# Reshaping a minibinder against a DUF3572 protein

Our target was a DUF3572 domain-containing protein from Hyphomicrobiales.

Target sequence: MKGPRGMSPEAAEALAIQALSFLAEDSERLTRFFSVTGLDPAGIREASTAPGFLAGVLAYIASDEALATEFIAAASCSPDDIFRAHTALGGQPWEREIP

Starting binder: SAREIIERFVREAERVLEEFEPEDPASPANLDVAGAGVDYFRRALRNARGPRDRAFVRRNYRNHRRFLERMARETDDPTARRIYEGELRALEAQ

Folding the sequences together gives this model.
Amino acid sequence: MKGPRGMSPEAAEALAIQALSFLAEDSERLTRFFSVTGLDPAGIREASTAPGFLAGVLAYIASDEALATEFIAAASCSPDDIFRAHTALGGQPWEREIP
Amino acid sequence: SAREIIERFVREAERVLEEFEPEDPASPANLDVAGAGVDYFRRALRNARGPRDRAFVRRNYRNHRRFLERMARETDDPTARRIYEGELRALEAQ
Repeated sequence: MKGPRGMSPEAAEALAIQALSFLAEDSERLTRFFSVTGLDPAGIREASTAPGFLAGVLAYIASDEALATEFIAAASCSPDDIFRAHTALGGQPWEREIP
Repeated sequence: SAREIIERFVREAERVLEEFEPEDPASPANLDVAGAGVDYFRRALRNARGPRDRAFVRRNYRNHRRFLERMARETDDPTARRIYEGELRALEAQ
């Protein structure tokens, strides 16, 4: 049974998973992700189980306008979808400063 | 599935780590990373929720600080060093 209108936690997780795939498709993109966020690739397996991991991935993409534009195109989503998914995964209102 | 995609992401991350070469501190890419990290952590520290999330963000913050410190130390380019030192001050002001 489908839930109410808006982004479900399942849809939010799916978008965040698409974001992971998007980052992994390009080694420069993935390297920059680790360098900017300070996430240690050696600890990535443990980090990927953290409750805030997927929300953090979306937050990273949203923080970079060029990257967000590329992701929106690749995922065929809207900028609002990134905000909705981040919120549904437990993030705080963060994206007000991004055009 | 979500689990399968996460496992693939982890494998790609481990592969990237194995292939990583020391980067030129004066490269435009590394200078861009320095500034992007300051912007990212300004929001990430503000938005952290609860002790586990805060600890996770703070660990990553310390890793980025170490990156800035290393780049400033390793570069022979005084313009690049000045930039990294500036970004380090901006990061620590948060």

Every structure and binding outcome you will meet here was computed, and none was measured.

## The binder's first and third helices

We began with Glu12→Asn + Leu17→Met in the binder's first helix, where Glu12 rested against target Ala24 and Leu17 against target Pro41 and Ala42. Together, the replacements were predicted to be neutral for binding, so the starting design remained the template, our best design so far. Asn12 only grazed the target, Met17 kept Pro41, and binder Arg43 lost its salt bridge to target Glu97. Apparently the lost contacts contributed little.

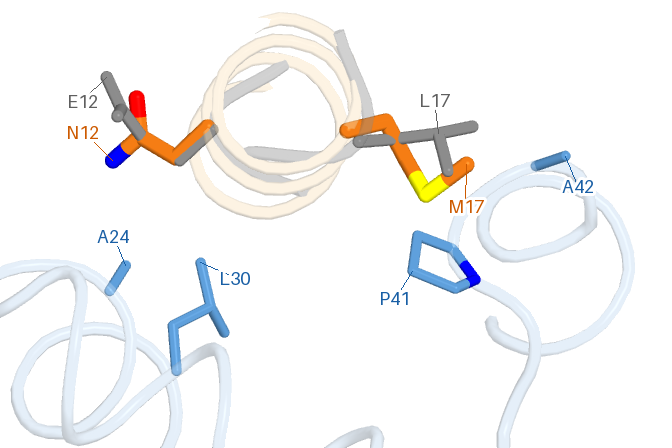
Glu12→Asn + Leu17→Met near target Ala24, Leu30, Pro41 and Ala42, with old side chains gray, new ones orange and target residues blue. Throughout, dashed lines are the polar contacts of just the one model drawn; the text counts only contacts that most of the models share.

Next came Glu23→Tyr + Val33→Lys. Glu23, in a loop, had no lasting partner, while Val33, in the second helix, lay against target Ser35 and Val36. According to the prediction, this variant bound far worse than the template. It could not be placed reliably on the target. A charged lysine may have suited valine's close packing poorly, though the tyrosine could share the blame.

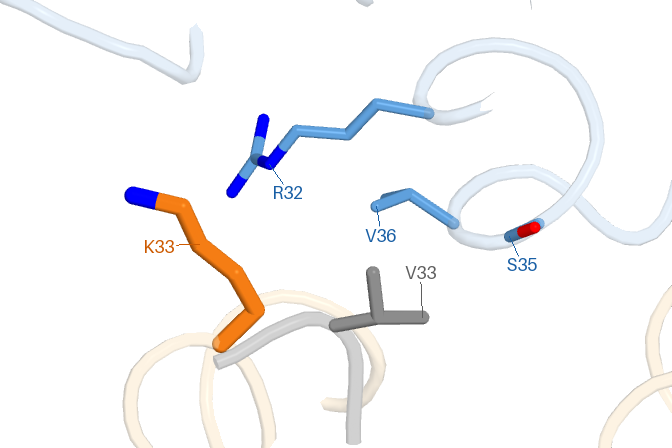
Val33→Lys, overlaid on the earlier design's pose, beside target Arg32, Ser35 and Val36.

Round three tried Arg52→His in the third helix, where the arginine touched target Pro51. With that replacement, modelled binding stayed about level, and the template was kept. Histidine still met the proline, binder Phe56 gained target Phe53, and the salt bridge from binder Arg43 dropped out. Arginine's length and charge seemed dispensable at position 52.

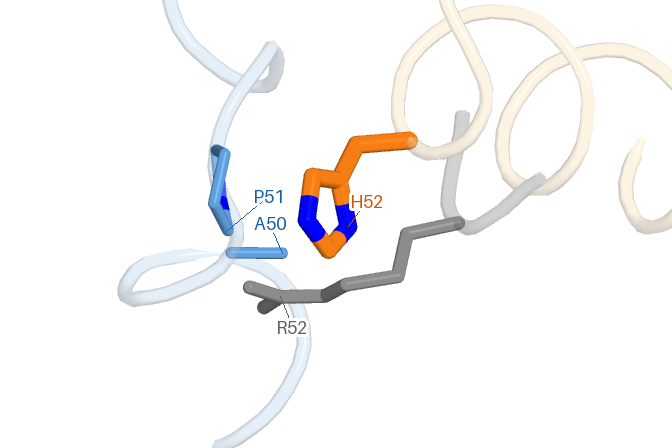
Arg52→His beside target Ala50 and Pro51.

## Around target Gly38 and Gly90

Now consider His64→Leu. This third-helix histidine made a hydrogen bond to the backbone of target Ser35. The variant was expected to bind less tightly than the template. Leucine merely brushed target Gly38, and although binder Phe9 gained packing, Val16, Phe41 and Asn60 each lost some. A hydrocarbon side chain cannot hydrogen-bond, so the binder had probably lost a polar anchor.

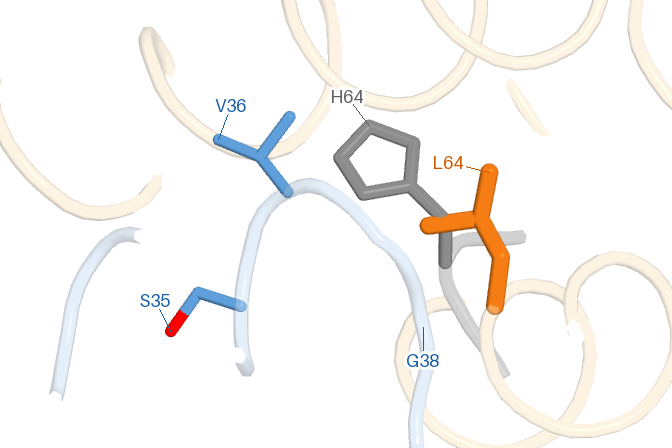
His64→Leu with target Ser35, Val36 and Gly38.

Round five made Arg49→Lys in a binder loop. The arginine lay against target Gly90 and Gln92 and hydrogen-bonded to the glycine's backbone. Predicted engagement of the target was comparable to that of the template, which stayed in place. Lysine only skimmed target Gly90 and Gly91, and binder Arg43 again lost its salt bridge. This hydrogen bond, then, seemed worth less than the one from His64.

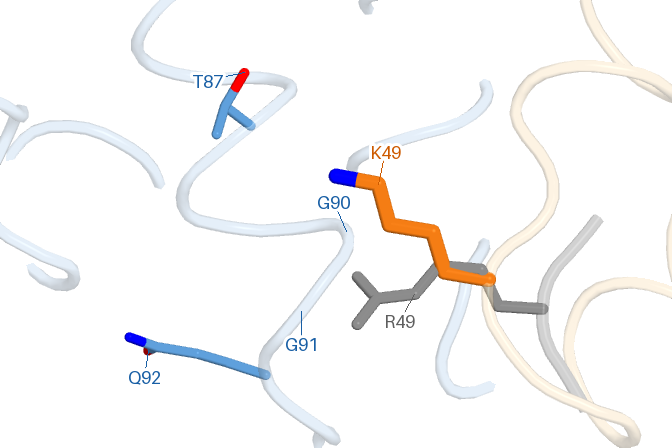
Arg49→Lys near target Thr87, Gly90, Gly91 and Gln92.

Val33→Asn + Phe41→Pro changed the second helix, where Val33 met target Ser35 and Val36, and Phe41 met target Thr37. Introduced into this binder, the pair was a severe setback for computed binding. No dependable bound structure emerged. Proline lacks the backbone hydrogen that a helix needs, and asparagine makes a nonpolar contact polar, so either could have done the damage.

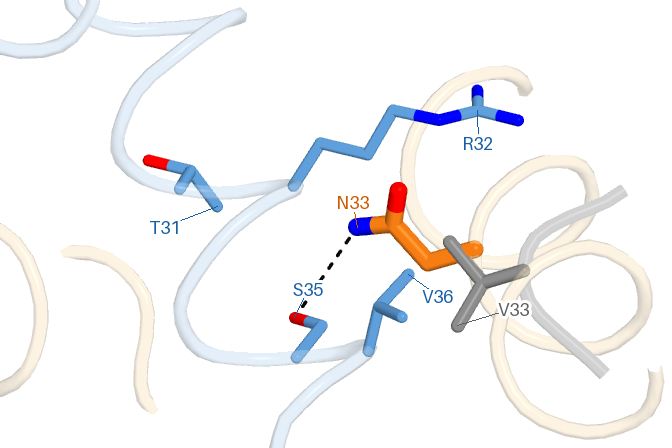
Val33→Asn among target Thr31, Arg32, Ser35 and Val36.

Round seven was Asn60→Tyr, at a third-helix position that sat against target Gly38 and Leu39. The prediction put this variant's binding far below the template's. Its placement was too uncertain for us to read contacts, but a plausible explanation is that a broad, rigid ring could not fit against this target loop.

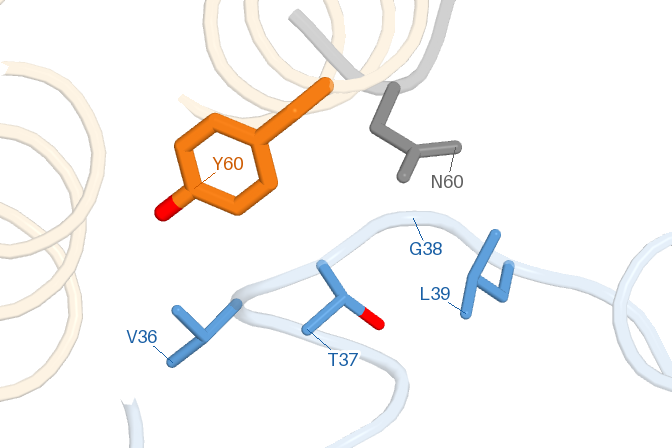
Asn60→Tyr beside target Val36, Thr37, Gly38 and Leu39.

Then came Arg49→Tyr + Asn60→Arg, replacing the arginine beside target Gly90 and Gln92 and the asparagine beside target Gly38 and Leu39. With both made, predicted binding stayed roughly put, and so did the template. Tyr49 lay against target Gly52 and Gly90. Arg60 kept the asparagine's partners and added a hydrogen bond to the backbone of target Thr37, while packing shifted along the first helix. So position 60 could accept a large residue, perhaps because arginine bends where tyrosine cannot.

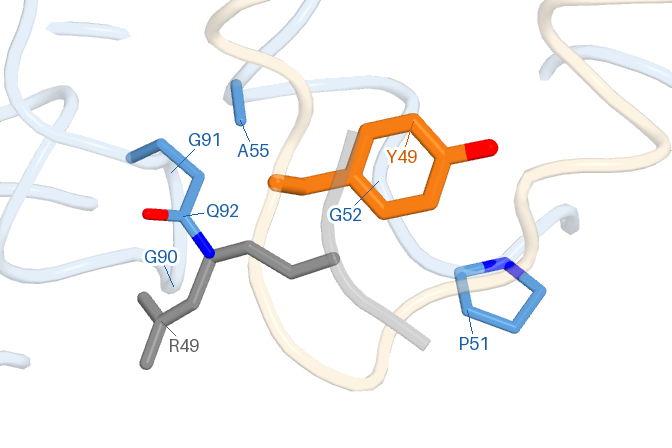
Arg49→Tyr near target Gly52, Gly90 and Gln92, with the old binder overlaid on the new pose.

## Facing target Ile44 and Arg45

Round nine combined Phe9→Tyr + Glu14→Leu in the first helix. Phe9 nestled among target Leu20, Leu30, Phe33, Ile44 and Phe53, and Glu14 formed a salt bridge with target Arg45. The variant was expected to bind far less tightly than the template, and no convincing complex was found. Burying a hydroxyl among oily side chains and removing a charge partner could both have been costly; we cannot separate them.

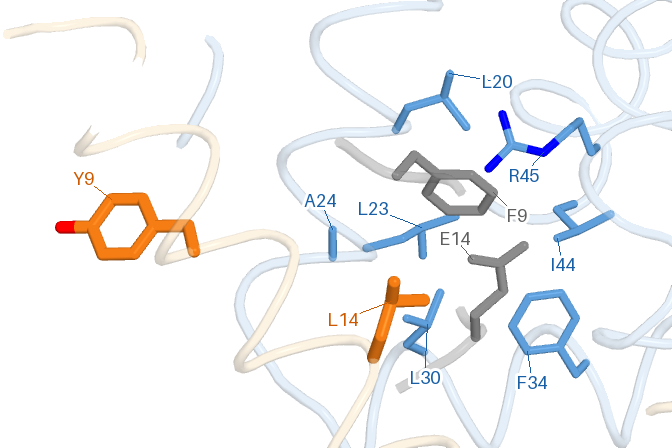
Phe9→Tyr + Glu14→Leu, overlaid on the earlier design's pose, with target Leu20, Leu30, Phe34, Ile44 and Arg45.

Next door, Val10→Ala shortened a side chain that leaned on target Ile44 and Arg45. Computed engagement improved, and this variant became the template. Alanine kept both partners. Binder Phe9 traded target Phe53 for Phe34, while binder Phe20 and Arg43 let go of target Thr31 and Glu97, respectively. The contacts alone did not explain the gain, but alanine favors helices, and its small size may have let this one settle more comfortably.

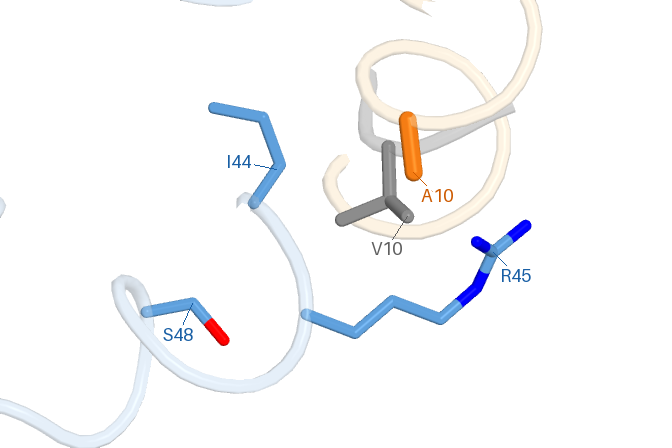
Val10→Ala facing target Ile44, Arg45 and Ser48.

## Beside target Val36 and Pro51

Round eleven brought Ala2→Gln + Val33→Leu. Ala2, at the start of the first helix, touched target Ile17, and Val33 still met target Ser35 and Val36. The pair was a large setback for predicted binding. Gln2 kept Ile17 and added a hydrogen bond to target Glu13, while Leu33 exchanged target Val36 for Arg32, and binder Phe56 lost target Ala50. The longer leucine may have disturbed the fit, although neither replacement was tested alone.

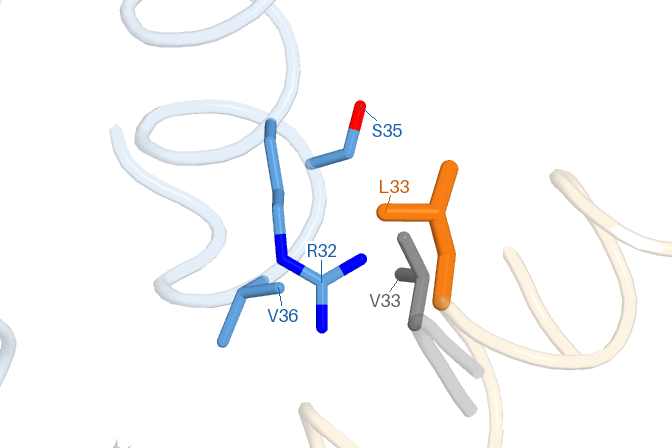
Val33→Leu against target Arg32, Ser35 and Val36.

What about Val33→Met + Asn47→Asp? This changed the same valine, along with a second-helix asparagine that touched target Gln92. According to the prediction, the variant bound worse than the template. Met33 reached target Arg32 and Val36 but left Ser35, and Asp47 stayed on Gln92. Extra length at position 33 or the new negative charge at 47 might have been responsible.

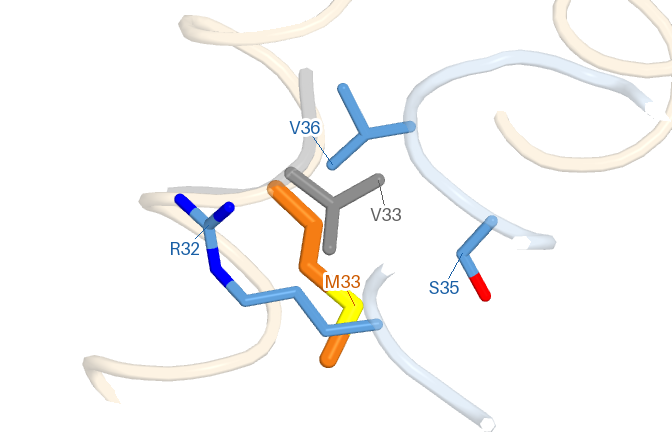
Val33→Met with target Arg32, Ser35 and Val36.

Round thirteen tried Arg52→Val + Ile83→Ala. In this template, Arg52 touched target Pro51 and hydrogen-bonded to the backbone of target Thr49; Ile83, in the fourth helix, had no regular target partner. When both were replaced, modelled binding hardly moved, and the template stood. Neither new residue held a contact with the target, again suggesting that Arg52 contributed little.

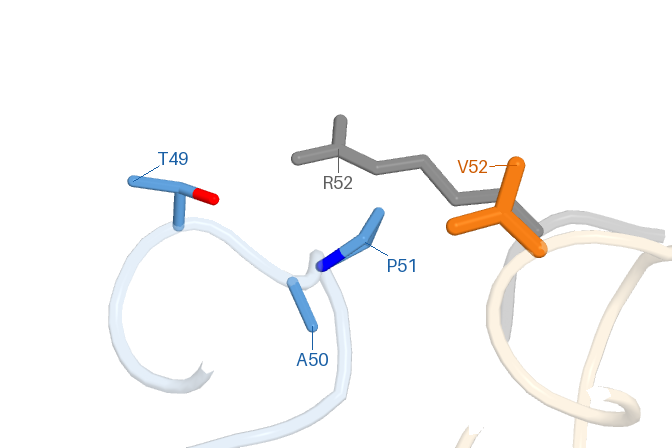
Arg52→Val near target Thr49, Ala50 and Pro51.

## The patch around target Leu30

Back in the first helix, we had Glu12→Lys + Val16→Leu. Glu12 rested on target Ala24, and Val16 on target Leu30 and Thr31. This variant was expected to bind more tightly, and both replacements joined Ala10 in the template. Lys12 stayed against Ala24 and hydrogen-bonded to its backbone, while Leu16 met target Leu30 and Phe34. Lysine can donate to a backbone carbonyl, which charged glutamate cannot, and leucine reaches farther than valine. Either or both may have helped.

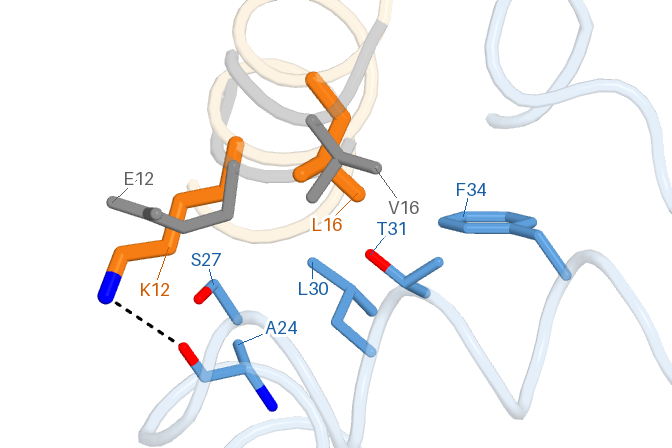
Glu12→Lys + Val16→Leu with target Ala24, Leu30, Thr31 and Phe34.

Round fifteen made Phe9→Leu + Arg52→Ala. By now Phe9 was surrounded by target Leu20, Ala24, Leu30, Phe33, Phe34 and Ile44, whereas Arg52 had no persistent partner. Predicted engagement was reduced relative to the template. Leu9 retained only Leu30 and Ile44, and Ala52 held no contact. Binder Ile6 and Ala10 lost packing, and Lys12 shifted its packing to target Leu30. An underfilled pocket seemed the likelier cause, given how tolerant position 52 had been, but the leucine was never tested alone.

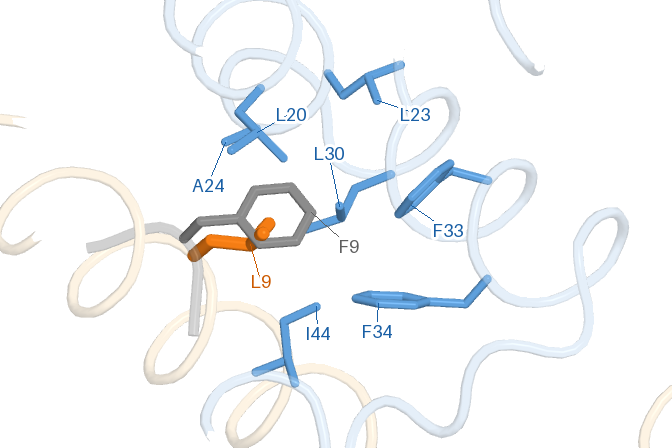
Phe9→Leu among target Leu20, Leu30, Phe33, Phe34 and Ile44.

## The second helix along target Thr37

Val33→Phe + Tyr40→Ile replaced the valine on target Ser35 and Val36 and a tyrosine lying across target Val36, Thr37 and Tyr60. In this binder, the pair was a major setback for computed binding. The bound arrangement was left unresolved. Crowding at position 33, loss of the broad ring at 40, or both could account for that.

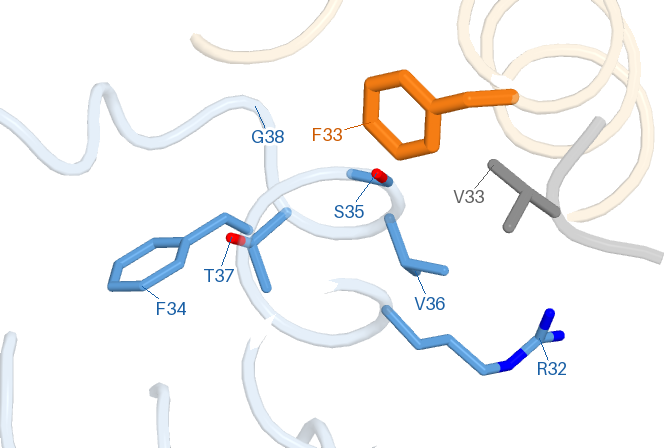
Val33→Phe near target Arg32, Ser35, Val36 and Thr37.

Round seventeen paired Leu17→Phe + Tyr40→Asn. Leu17 touched target Pro41 and Ala42, and Tyr40 covered target Val36, Thr37 and Tyr60. The prediction had this variant binding far worse than the template, with no trustworthy placement. Asparagine was probably too small to cover the tyrosine's surface, though the bulkier residue at 17 may also have interfered.

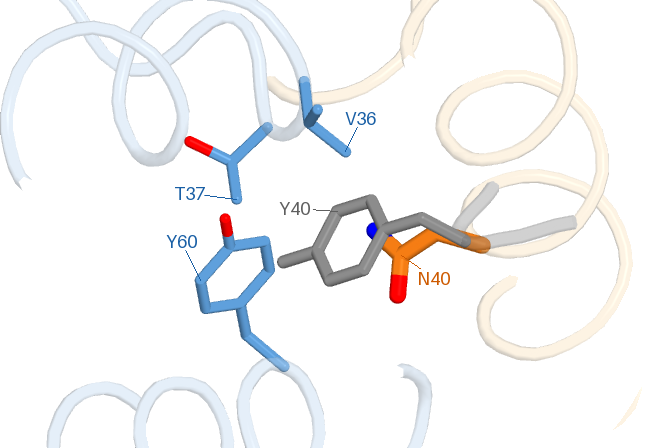
Tyr40→Asn, overlaid on the earlier design's pose, beside target Val36, Thr37 and Tyr60.

Then came Phe41→His + Arg52→Ala. Phe41 leaned on target Thr37, while Arg52 had no stable contact. With these replacements, predicted binding went up, and both entered the template. His41 stayed against Thr37 and hydrogen-bonded to the backbones of target Val36 and Thr37. Binder Tyr40 gained a hydrogen bond to the backbone of target Gly56, and Ala52 remained unengaged. A polar ring plausibly suited this exposed backbone, although we cannot exclude a contribution from the alanine.

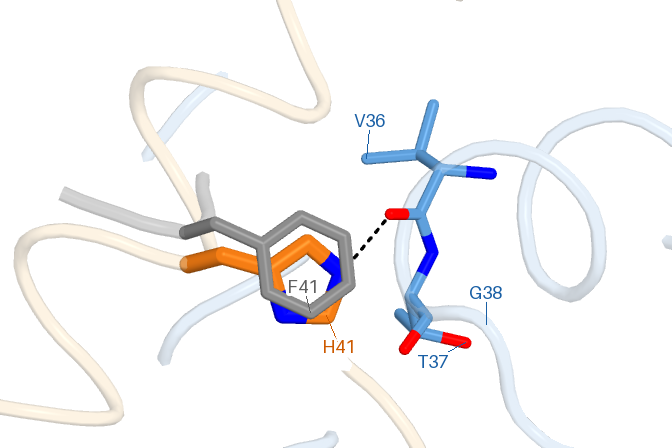
Phe41→His beside target Val36, Thr37 and Gly38.

## The whole interface

The best design carried Val10→Ala + Glu12→Lys + Val16→Leu + Phe41→His + Arg52→Ala, and it was predicted to bind far better than the starting binder.

Final sequence: SAREIIERFARKAERLLEEFEPEDPASPANLDVAGAGVDYHRRALRNARGPADRAFVRRNYRNHRRFLERMARETDDPTARRIYEGELRALEAQ

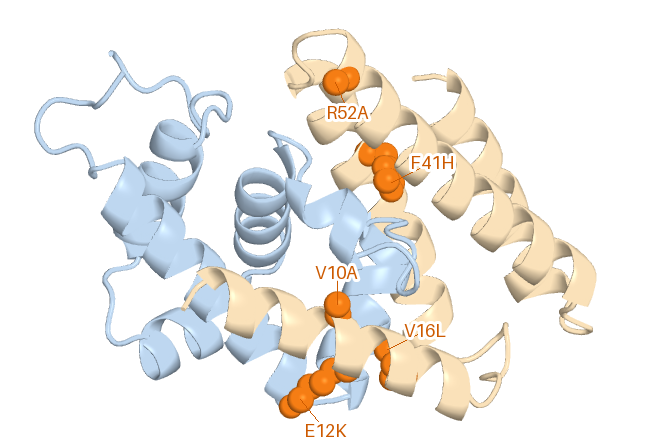
The final complex, with the target pale blue, the binder pale orange and side chains that differ from the start as orange spheres.

So what did this target want? On the binder's first helix, the predictions favored phenylalanine at 9, filling the hydrophobic pocket, and a small alanine at 10. They also favored the pairing of a long hydrogen-bond donor at 12 with leucine at 16. Alongside these, binder Glu7 and Glu14 kept their salt bridges to target Arg45.

Along target Ser35 to Leu39, the predictions favored close packing together with hydrogen bonds to backbone. The binder supplied these with a compact valine at 33, tyrosine at 40, histidines at 41 and 64, and asparagines at 60 and 63. Its positions 49 and 52 were forgiving.

The predictions argued most directly against tyrosine at 60 and leucine at 64. From paired replacements, and so with less certainty, they also discouraged shrinking Phe9 or giving it a hydroxyl, removing the ring at 40, putting proline at 41, and making position 33 larger or more polar.